Scientist: The target is a DUF4156 domain-containing protein from Gammaproteobacteria: MKKIIAGLALTLITSVSYAETFSCTTYSDGKAAEEKQKVNASKKAVAESKAASRLKKAGVKFDYVDCK

The starting nanobody, numbered sequentially along its chain, is: QVQLVESGGGSVQPGESLRLSCQASGRSISKNSMAWYRQAPGKQRELVARISDEDGETYGDSAWGRFTISRDNTRNTVYLQMTSLNVEDTAVYYCNGLFGPESDPSYKYTYWGRGTQVTVSS

The predicted pose of the binder on its target:
């Protein structure tokens, strides 16, 4: 009698959130604010959402944020 | 040298539609942030619509639900489609763009067109 025992290699899957530091510029009336925000995020769109949320909580008026 | 030239402004009646164009020269609009602003008499200039370098769209409160920004990279042109116009939409509409040196994408300059007049009269 032949029994095939498939050895299940348990691969340790570590979930690592990759985050980049973005330099975010706030624009109002087409003019860049001098002070930039540093934002850690996985991608540009997330960084822009975070930066915009911080400005809204601080009561700062702005038109949009552009992160690089 | 970047130049932005708006066109398509004019006089219309309330409820009508109008499409503005902004033709860029000197640089490609592809992968660059472009926007429409407007300024009515006696008011501060305000954001109408923005299209990001990744084609994300942002609308000002006055435009939300009625206006659509888009671009055609082959014509190097940004559009603003305006519908359901009312007298409060009367303003000079300005094209705005962010362009940096081709060698340094982290650095951006802002450019403005001369504007095109939109008049909604009843």
């Amino acid at each position: 009698m032949k029994k095939i025992i498939a050895g299940l290699a348990l691969t340790l899957i570590t979930s690592v959130s990759y985050a980049e530091t973005f330099s975010c510029t706030t624009y109002s009336d087409g003019k860049a604010a001098e002070e930039k925000q540093k934002v850690n995020a996985s991608k540009k769109a997330v960084a822009e959402s975070k930066a915009a949320s911080r400005l809204k909580k601080a009561g700062v008026k702005f038109d949009y944020v552009d992160c690089k | 040298q970047v130049q932005l030239v708006e066109s398509g402004g004019g006089s219309v009646q309330p409820g009508e539609s109008l499409r503005l164009s902004c033709q860029a020269s000197g640089r490609s609009i592809s992968k660059n942030s472009m926007a429409w602003y407007r300024q009515a008499p006696g008011k501060q200039r305000e954001l109408v619509a923005r299209i990001s370098d990744e084609d994300g769209e942002t609308y000002g409160d006055s435009a939300w639900g009625r206006f659509t920004i888009s671009r055609d990279n082959t014509r190097n042109t940004v559009y603003l489609q305006m519908t359901s116009l009312n007298v409060e939409d009367t303003a000079v509409y300005y094209c705005n763009g962010l362009f940096g040196p081709e060698s340094d994408p982290s650095y951006k300059y802002t450019y403005w067109g001369r504007g095109t007049q939109v008049t909604v009269s009843s």

All structures and binding effects here come from computation, not measurement.

Do the binder substitutions K31G in CDR1 and G56V in CDR2 damage the interface?

Colleague: No, predicted binding stays about the same. Neither the starting design nor this variant settles into a reliable position on the target, so there are no contacts to compare. The start remains the baseline.

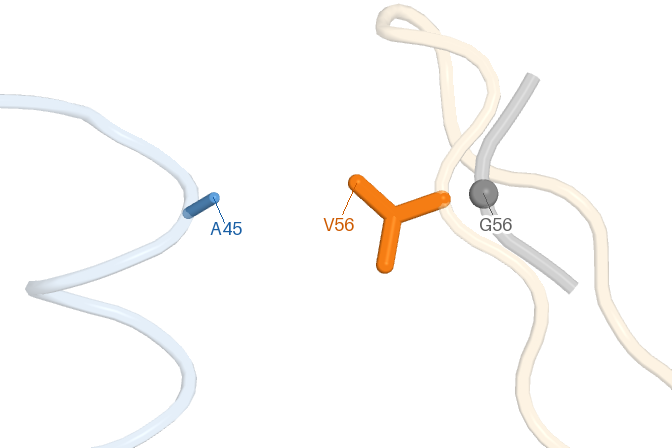
G56V near target A45, with the old side chain in gray, the new one in orange and target residues in blue. Each close-up shows one of several predicted models, with close polar atoms joined by dashes; the text counts only contacts that most of the models share.

Scientist: With T110Y in CDR3, does the binder become less sticky?

Colleague: Yes, it is predicted to be less sticky. Tyrosine puts a large ring in place of a small side chain, but both binding modes are too uncertain to show why that hurts. T110 stays.

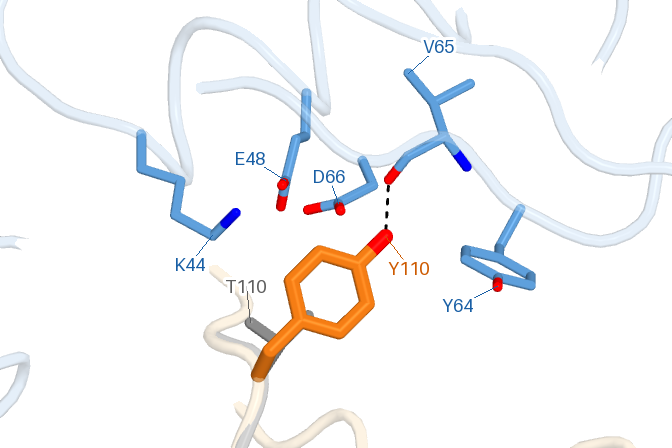
T110Y with target K44, E48, Y64, V65 and D66, the old binder overlaid on the new pose.

Scientist: Predict the effect of N32H in CDR1 and S106D in CDR3 on complex formation.

Colleague: Complex formation is predicted to be favoured, and this variant becomes the baseline. A credible pose now emerges, in which binder H32 has no lasting target contact and D106 just grazes target K68. An acid near a lysine may help, but the two substitutions cannot be credited separately.

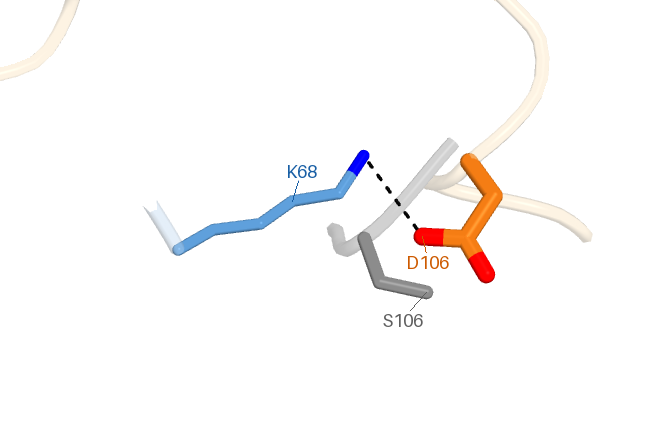
S106D beside target K68.

Scientist: Do L98W and T110D, both in CDR3, make this a better binder?

Colleague: No, a worse one by prediction. In the baseline, L98 rests against target Y27, while T110 lies against target G30 and hydrogen-bonds to its backbone. The variant has no dependable pose. Added bulk at 98 or charge at 110 could each disturb that close fit, so both are dropped.

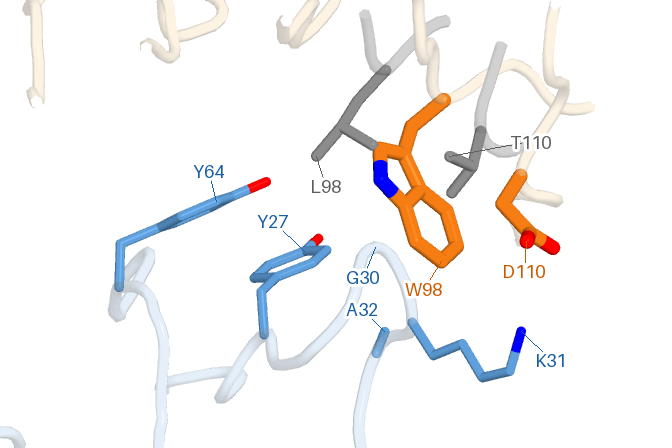
L98W and T110D with target Y27, G30, K31, A32 and Y64.

Scientist: Do D106Q and T110H weaken or strengthen the grip?

Colleague: They weaken the predicted grip greatly, and the pose becomes uncertain. Glutamine removes the binder's negative charge near target K68, and histidine puts a ring where threonine fits against the backbone of target G30. Either could be responsible.

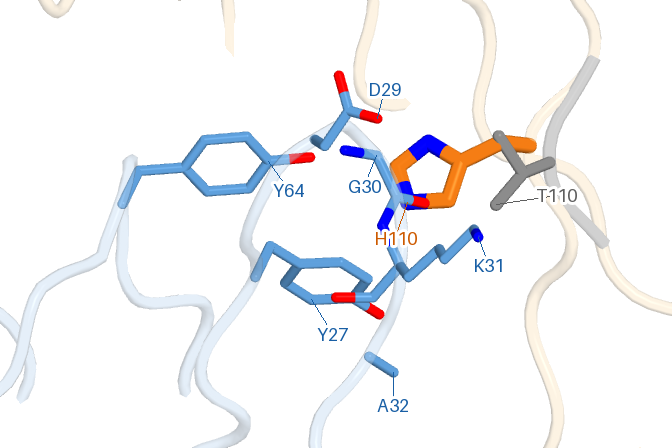
T110H overlaid on the earlier pose, with target Y27, D29, G30 and Y64.

Scientist: Does pairing K108L with T110L in CDR3 damage the interface?

Colleague: Yes, binding likely suffers, and the model no longer places the binder reliably. Leucine can reproduce neither K108's salt bridge to target D66 nor any hydrogen bond from threonine's hydroxyl. These positions may prefer polar groups, though their effects are mixed here.

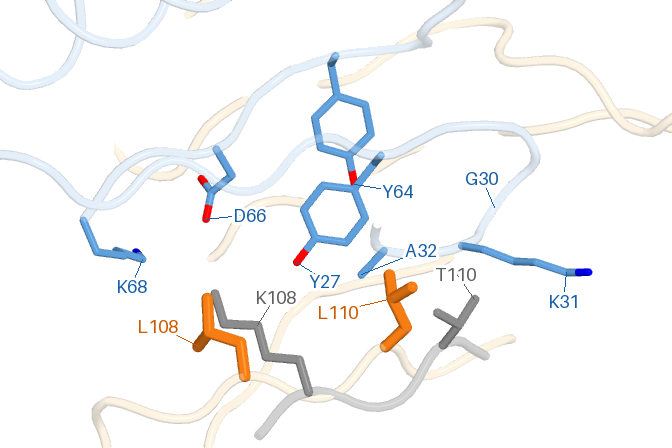
K108L and T110L with target Y27, G30, Y64, D66 and K68.

Scientist: With T110D alone, does the binder become less sticky?

Colleague: Yes, far less sticky in the prediction, with no trustworthy pose left. Aspartate is small and polar, so those properties alone are not enough. Its charge may be poorly tolerated against the backbone of target G30 and near the acidic D29. The baseline keeps threonine.

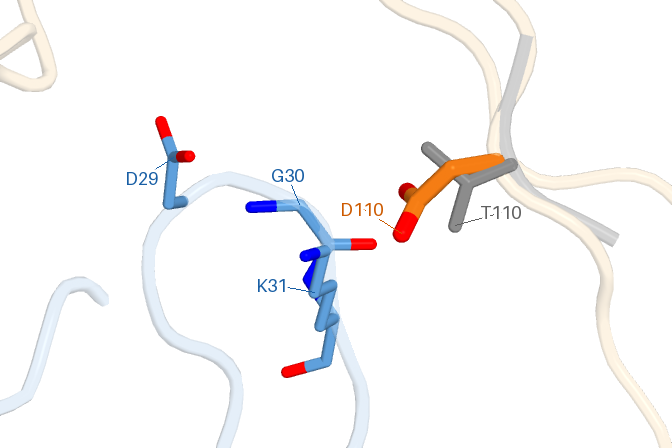
T110D overlaid on the earlier pose, with target D29, G30 and K31.

Scientist: What does Y107K in CDR3 do to complex formation?

Colleague: It is predicted to favour it, so K107 joins the baseline. Neither tyrosine nor lysine holds a contact with the target here. Elsewhere, binder framework residue L47 comes to rest on target Y64, while binder K108 loses its salt bridge to target D66. The benefit seems indirect, and the contacts do not fully explain it.

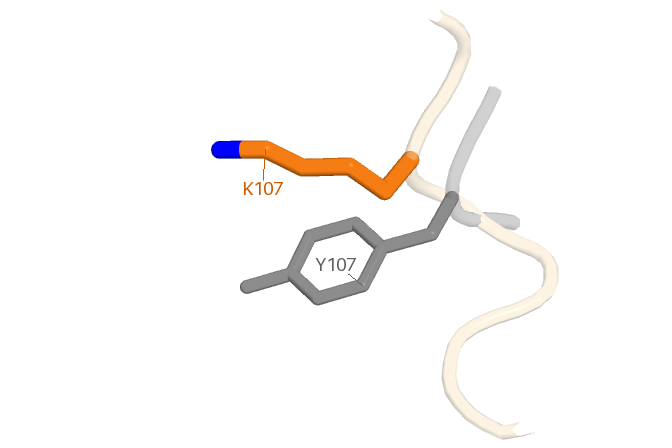
Y107K, with no target residue close enough to draw.

Scientist: Do R50Y and E54K in CDR2 make it a better binder?

Colleague: No, the prediction is for a worse one, without a well-defined pose. Baseline R50 leans on target Y64 and forms a salt bridge with target D66, while E54 lies against target K44. Tyrosine gives up the bridge, and lysine at 54 would bring two positive charges together. Both are plausible costs.

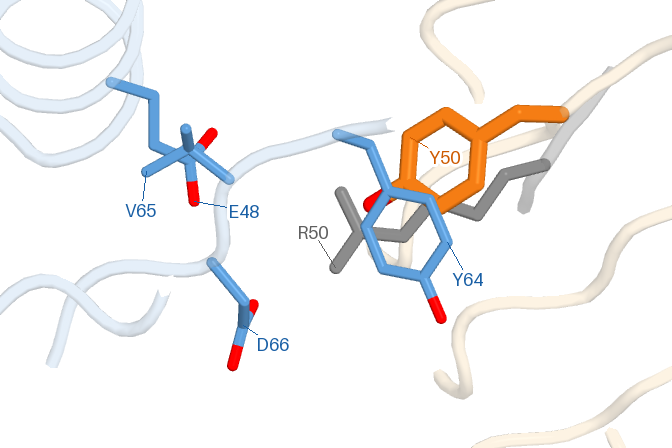
R50Y with target E48, Y64, V65 and D66.

Scientist: Does G100V in CDR3 weaken or strengthen the grip?

Colleague: Neither, the predicted grip is essentially unchanged. Position 100 has no steady contact with either side chain. Binder D106 gains a salt bridge to target K36, and binder K108 meets target Y27 but also nears the like charge of K36. Binder L47 leaves target Y64. These shifts may cancel out, and the baseline stands.

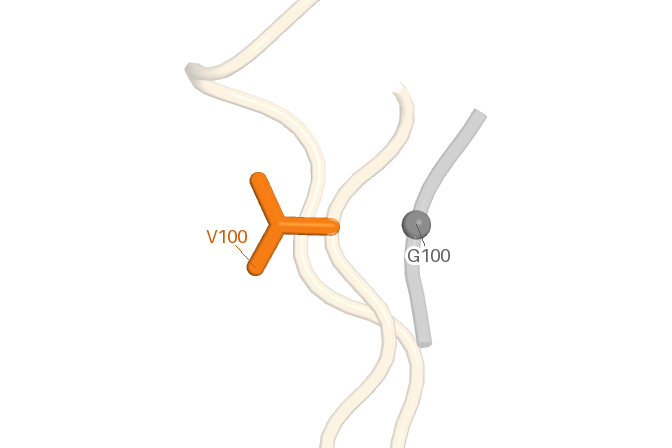
G100V, the old binder overlaid on the new pose, with no target residue close enough to draw.

Scientist: Do T58L in CDR2 and L98I in CDR3 damage the interface?

Colleague: Yes, binding likely suffers badly, and the pose is no longer reliable. Baseline T58 only brushes target D63 and Y64, and a larger, greasy leucine may sit poorly beside that acid. Isoleucine branches nearer the backbone than leucine, which could alter the fit on target Y27.

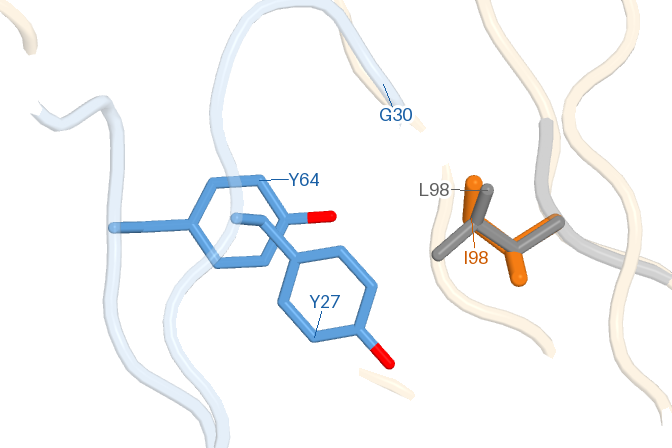
L98I overlaid on the earlier pose, with target Y27, G30 and Y64.

Scientist: With L98I and E54Q together, does the binder become less sticky?

Colleague: Yes, it is expected to be less sticky, although the pose survives. I98 still packs against target Y27, and binder W112 gains contact with target G30. Neutral Q54, however, only skims target K44, where glutamate sits closely. Lost charge attraction is a reasonable suspect, but isoleucine may contribute too. Neither is kept.

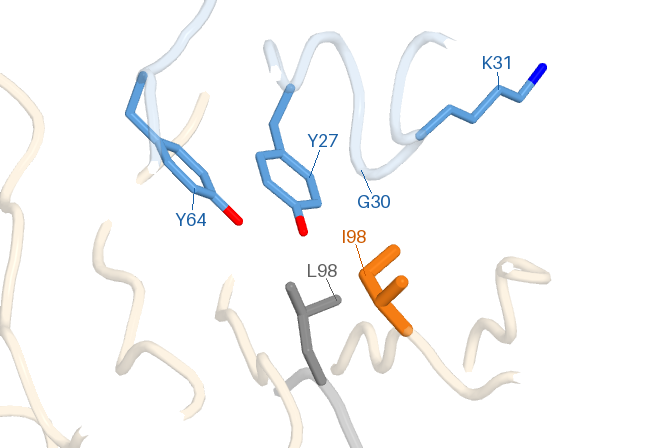
L98I with target Y27, G30, K31 and Y64.

Scientist: Predict the effect of S103L in CDR3 on complex formation.

Colleague: It is predicted to leave complex formation about the same. Neither side chain makes lasting target contact, so the added hydrophobic surface has no evident partner. Binder R45 meets target D29 and binder K108 regains its bridge to target D66, but binder L47 loses target Y64. S103 stays.

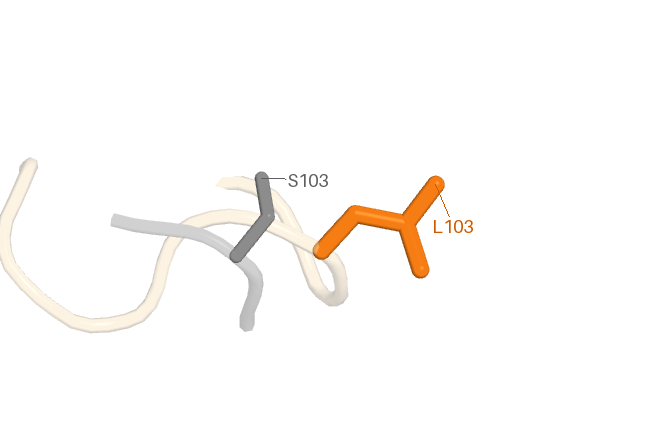
S103L, the old binder overlaid on the new pose, with no target residue close enough to draw.

Scientist: Do R50A and L98R make this a better binder?

Colleague: No, a worse one in the model, with an uncertain pose. Alanine is too short to replace R50's contacts with target Y64 and D66. Arginine at 98 puts a long, charged side chain where leucine packs on target Y27. The pair may undermine both aromatic contacts at once.

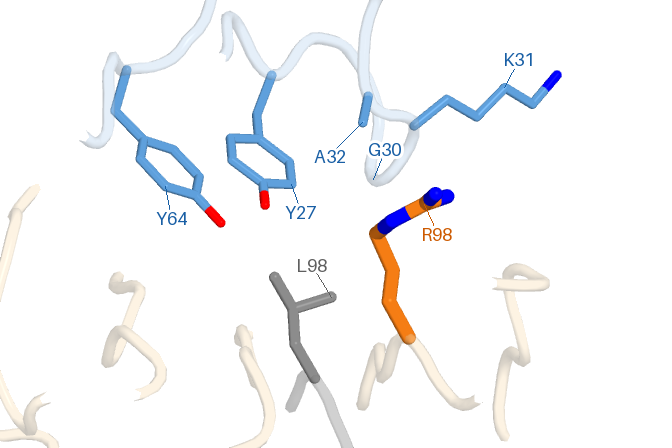
L98R with target Y27, G30, K31, A32 and Y64.

Scientist: Do D53Q in CDR2 and N96H at the base of CDR3 weaken or strengthen the grip?

Colleague: They weaken the predicted grip sharply, leaving no reliable pose. Baseline D53 forms a salt bridge with target K44, though it also lies near the like charge of target D66. Glutamine would remove both attraction and repulsion. N96 lightly touches target G30, where histidine may be too bulky. The blame cannot be divided.

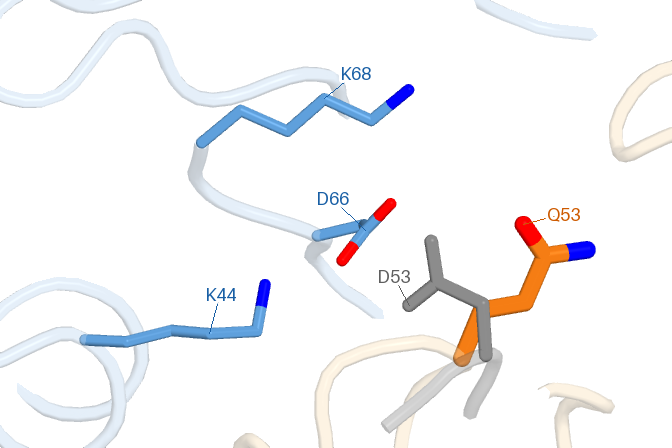
D53Q with target K44, D66 and K68.

Scientist: Do S33G in CDR1 and T58S in CDR2 damage the interface?

Colleague: Yes, binding likely suffers. Both side chains shrink, so position 33 loses its light contact with target Y64, and position 58 loses those with target D63 and Y64. Such marginal contacts may add up, or the loops may loosen. The baseline is unchanged.

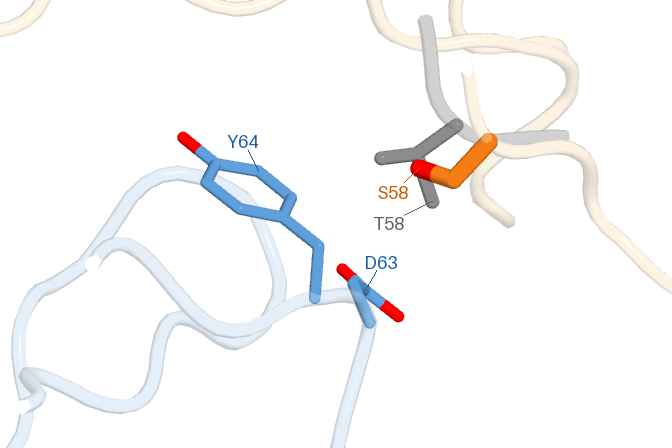
T58S beside target D63 and Y64.

Scientist: With S33G and, in CDR3, P101N, does the binder become less sticky?

Colleague: No, it is predicted to be much stickier, and this is the new baseline. G33 again loses the touch on target Y64, and position 101 has no steady contact before or after. Elsewhere, binder R45 packs on target D29 and binder L98 reaches target D66. Meanwhile, binder L47 leaves target Y64, R50 loses its bridge to target D66, and D53 nears the like charge of target E48.

Removing proline and adding glycine both free the backbone, which may let the loops settle differently. Neither substitution appears alone, but S33G evidently need not be harmful.

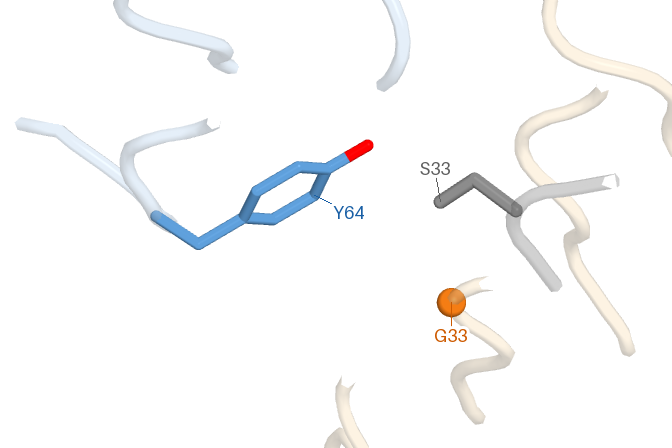
S33G beside target Y64.

Scientist: What do G100V and Y109E, both in CDR3, do to complex formation?

Colleague: Complex formation is predicted to be favoured, and both are carried forward. Neither position holds a target contact before or after, but binder K108 now packs against target D66, perhaps through a change in loop shape. G100V alone is neutral on an earlier baseline, which hints at a role for Y109E, though the different background prevents firm credit.

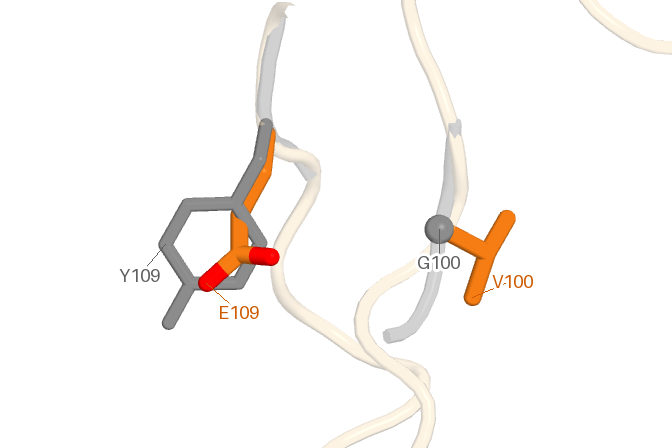
G100V and Y109E, with no target residue close enough to draw.

Scientist: Which design is best overall?

Colleague: That last variant, which carries N32H, S33G, G100V, P101N, S106D, Y107K and Y109E: QVQLVESGGGSVQPGESLRLSCQASGRSISKHGMAWYRQAPGKQRELVARISDEDGETYGDSAWGRFTISRDNTRNTVYLQMTSLNVEDTAVYYCNGLFVNESDPDKKETYWGRGTQVTVSS

It is predicted to bind far better than the start, though its modelled interface is only moderately certain.

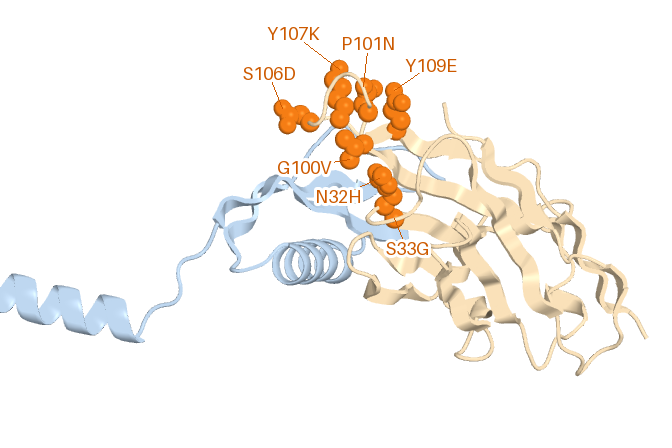
The final complex, with the target pale blue, the binder pale orange and side chains that differ from the start as orange spheres.

Scientist: What does this target want from a binder?

Colleague: The predictions favour a hydrophobic side chain, leucine at binder 98, against target Y27, Y64 and D66. They also favour a small, neutral threonine at 110, packing on target Y27 and G30 and hydrogen-bonding to the G30 backbone. Around these, binder R50 rests on target Y64, K108 pairs with target D66, acidic D53 and E54 meet target K44, and the backbone of D106 bonds to target K68.

The framework contributes too, although no variant probes it. Binder Y37 and L47 contact target D63, while Y37, R45 and W112 gather around target D29, with R45 forming a salt bridge.

The predictions argue against bulk or negative charge at 110 and, less firmly because the substitutions come in pairs, against replacing L98 or T58 or removing the charges in CDR2. The gains come with substitutions at loop positions that touch the target little or not at all, so the favoured approach is to preserve the contact residues and vary the loops that hold them.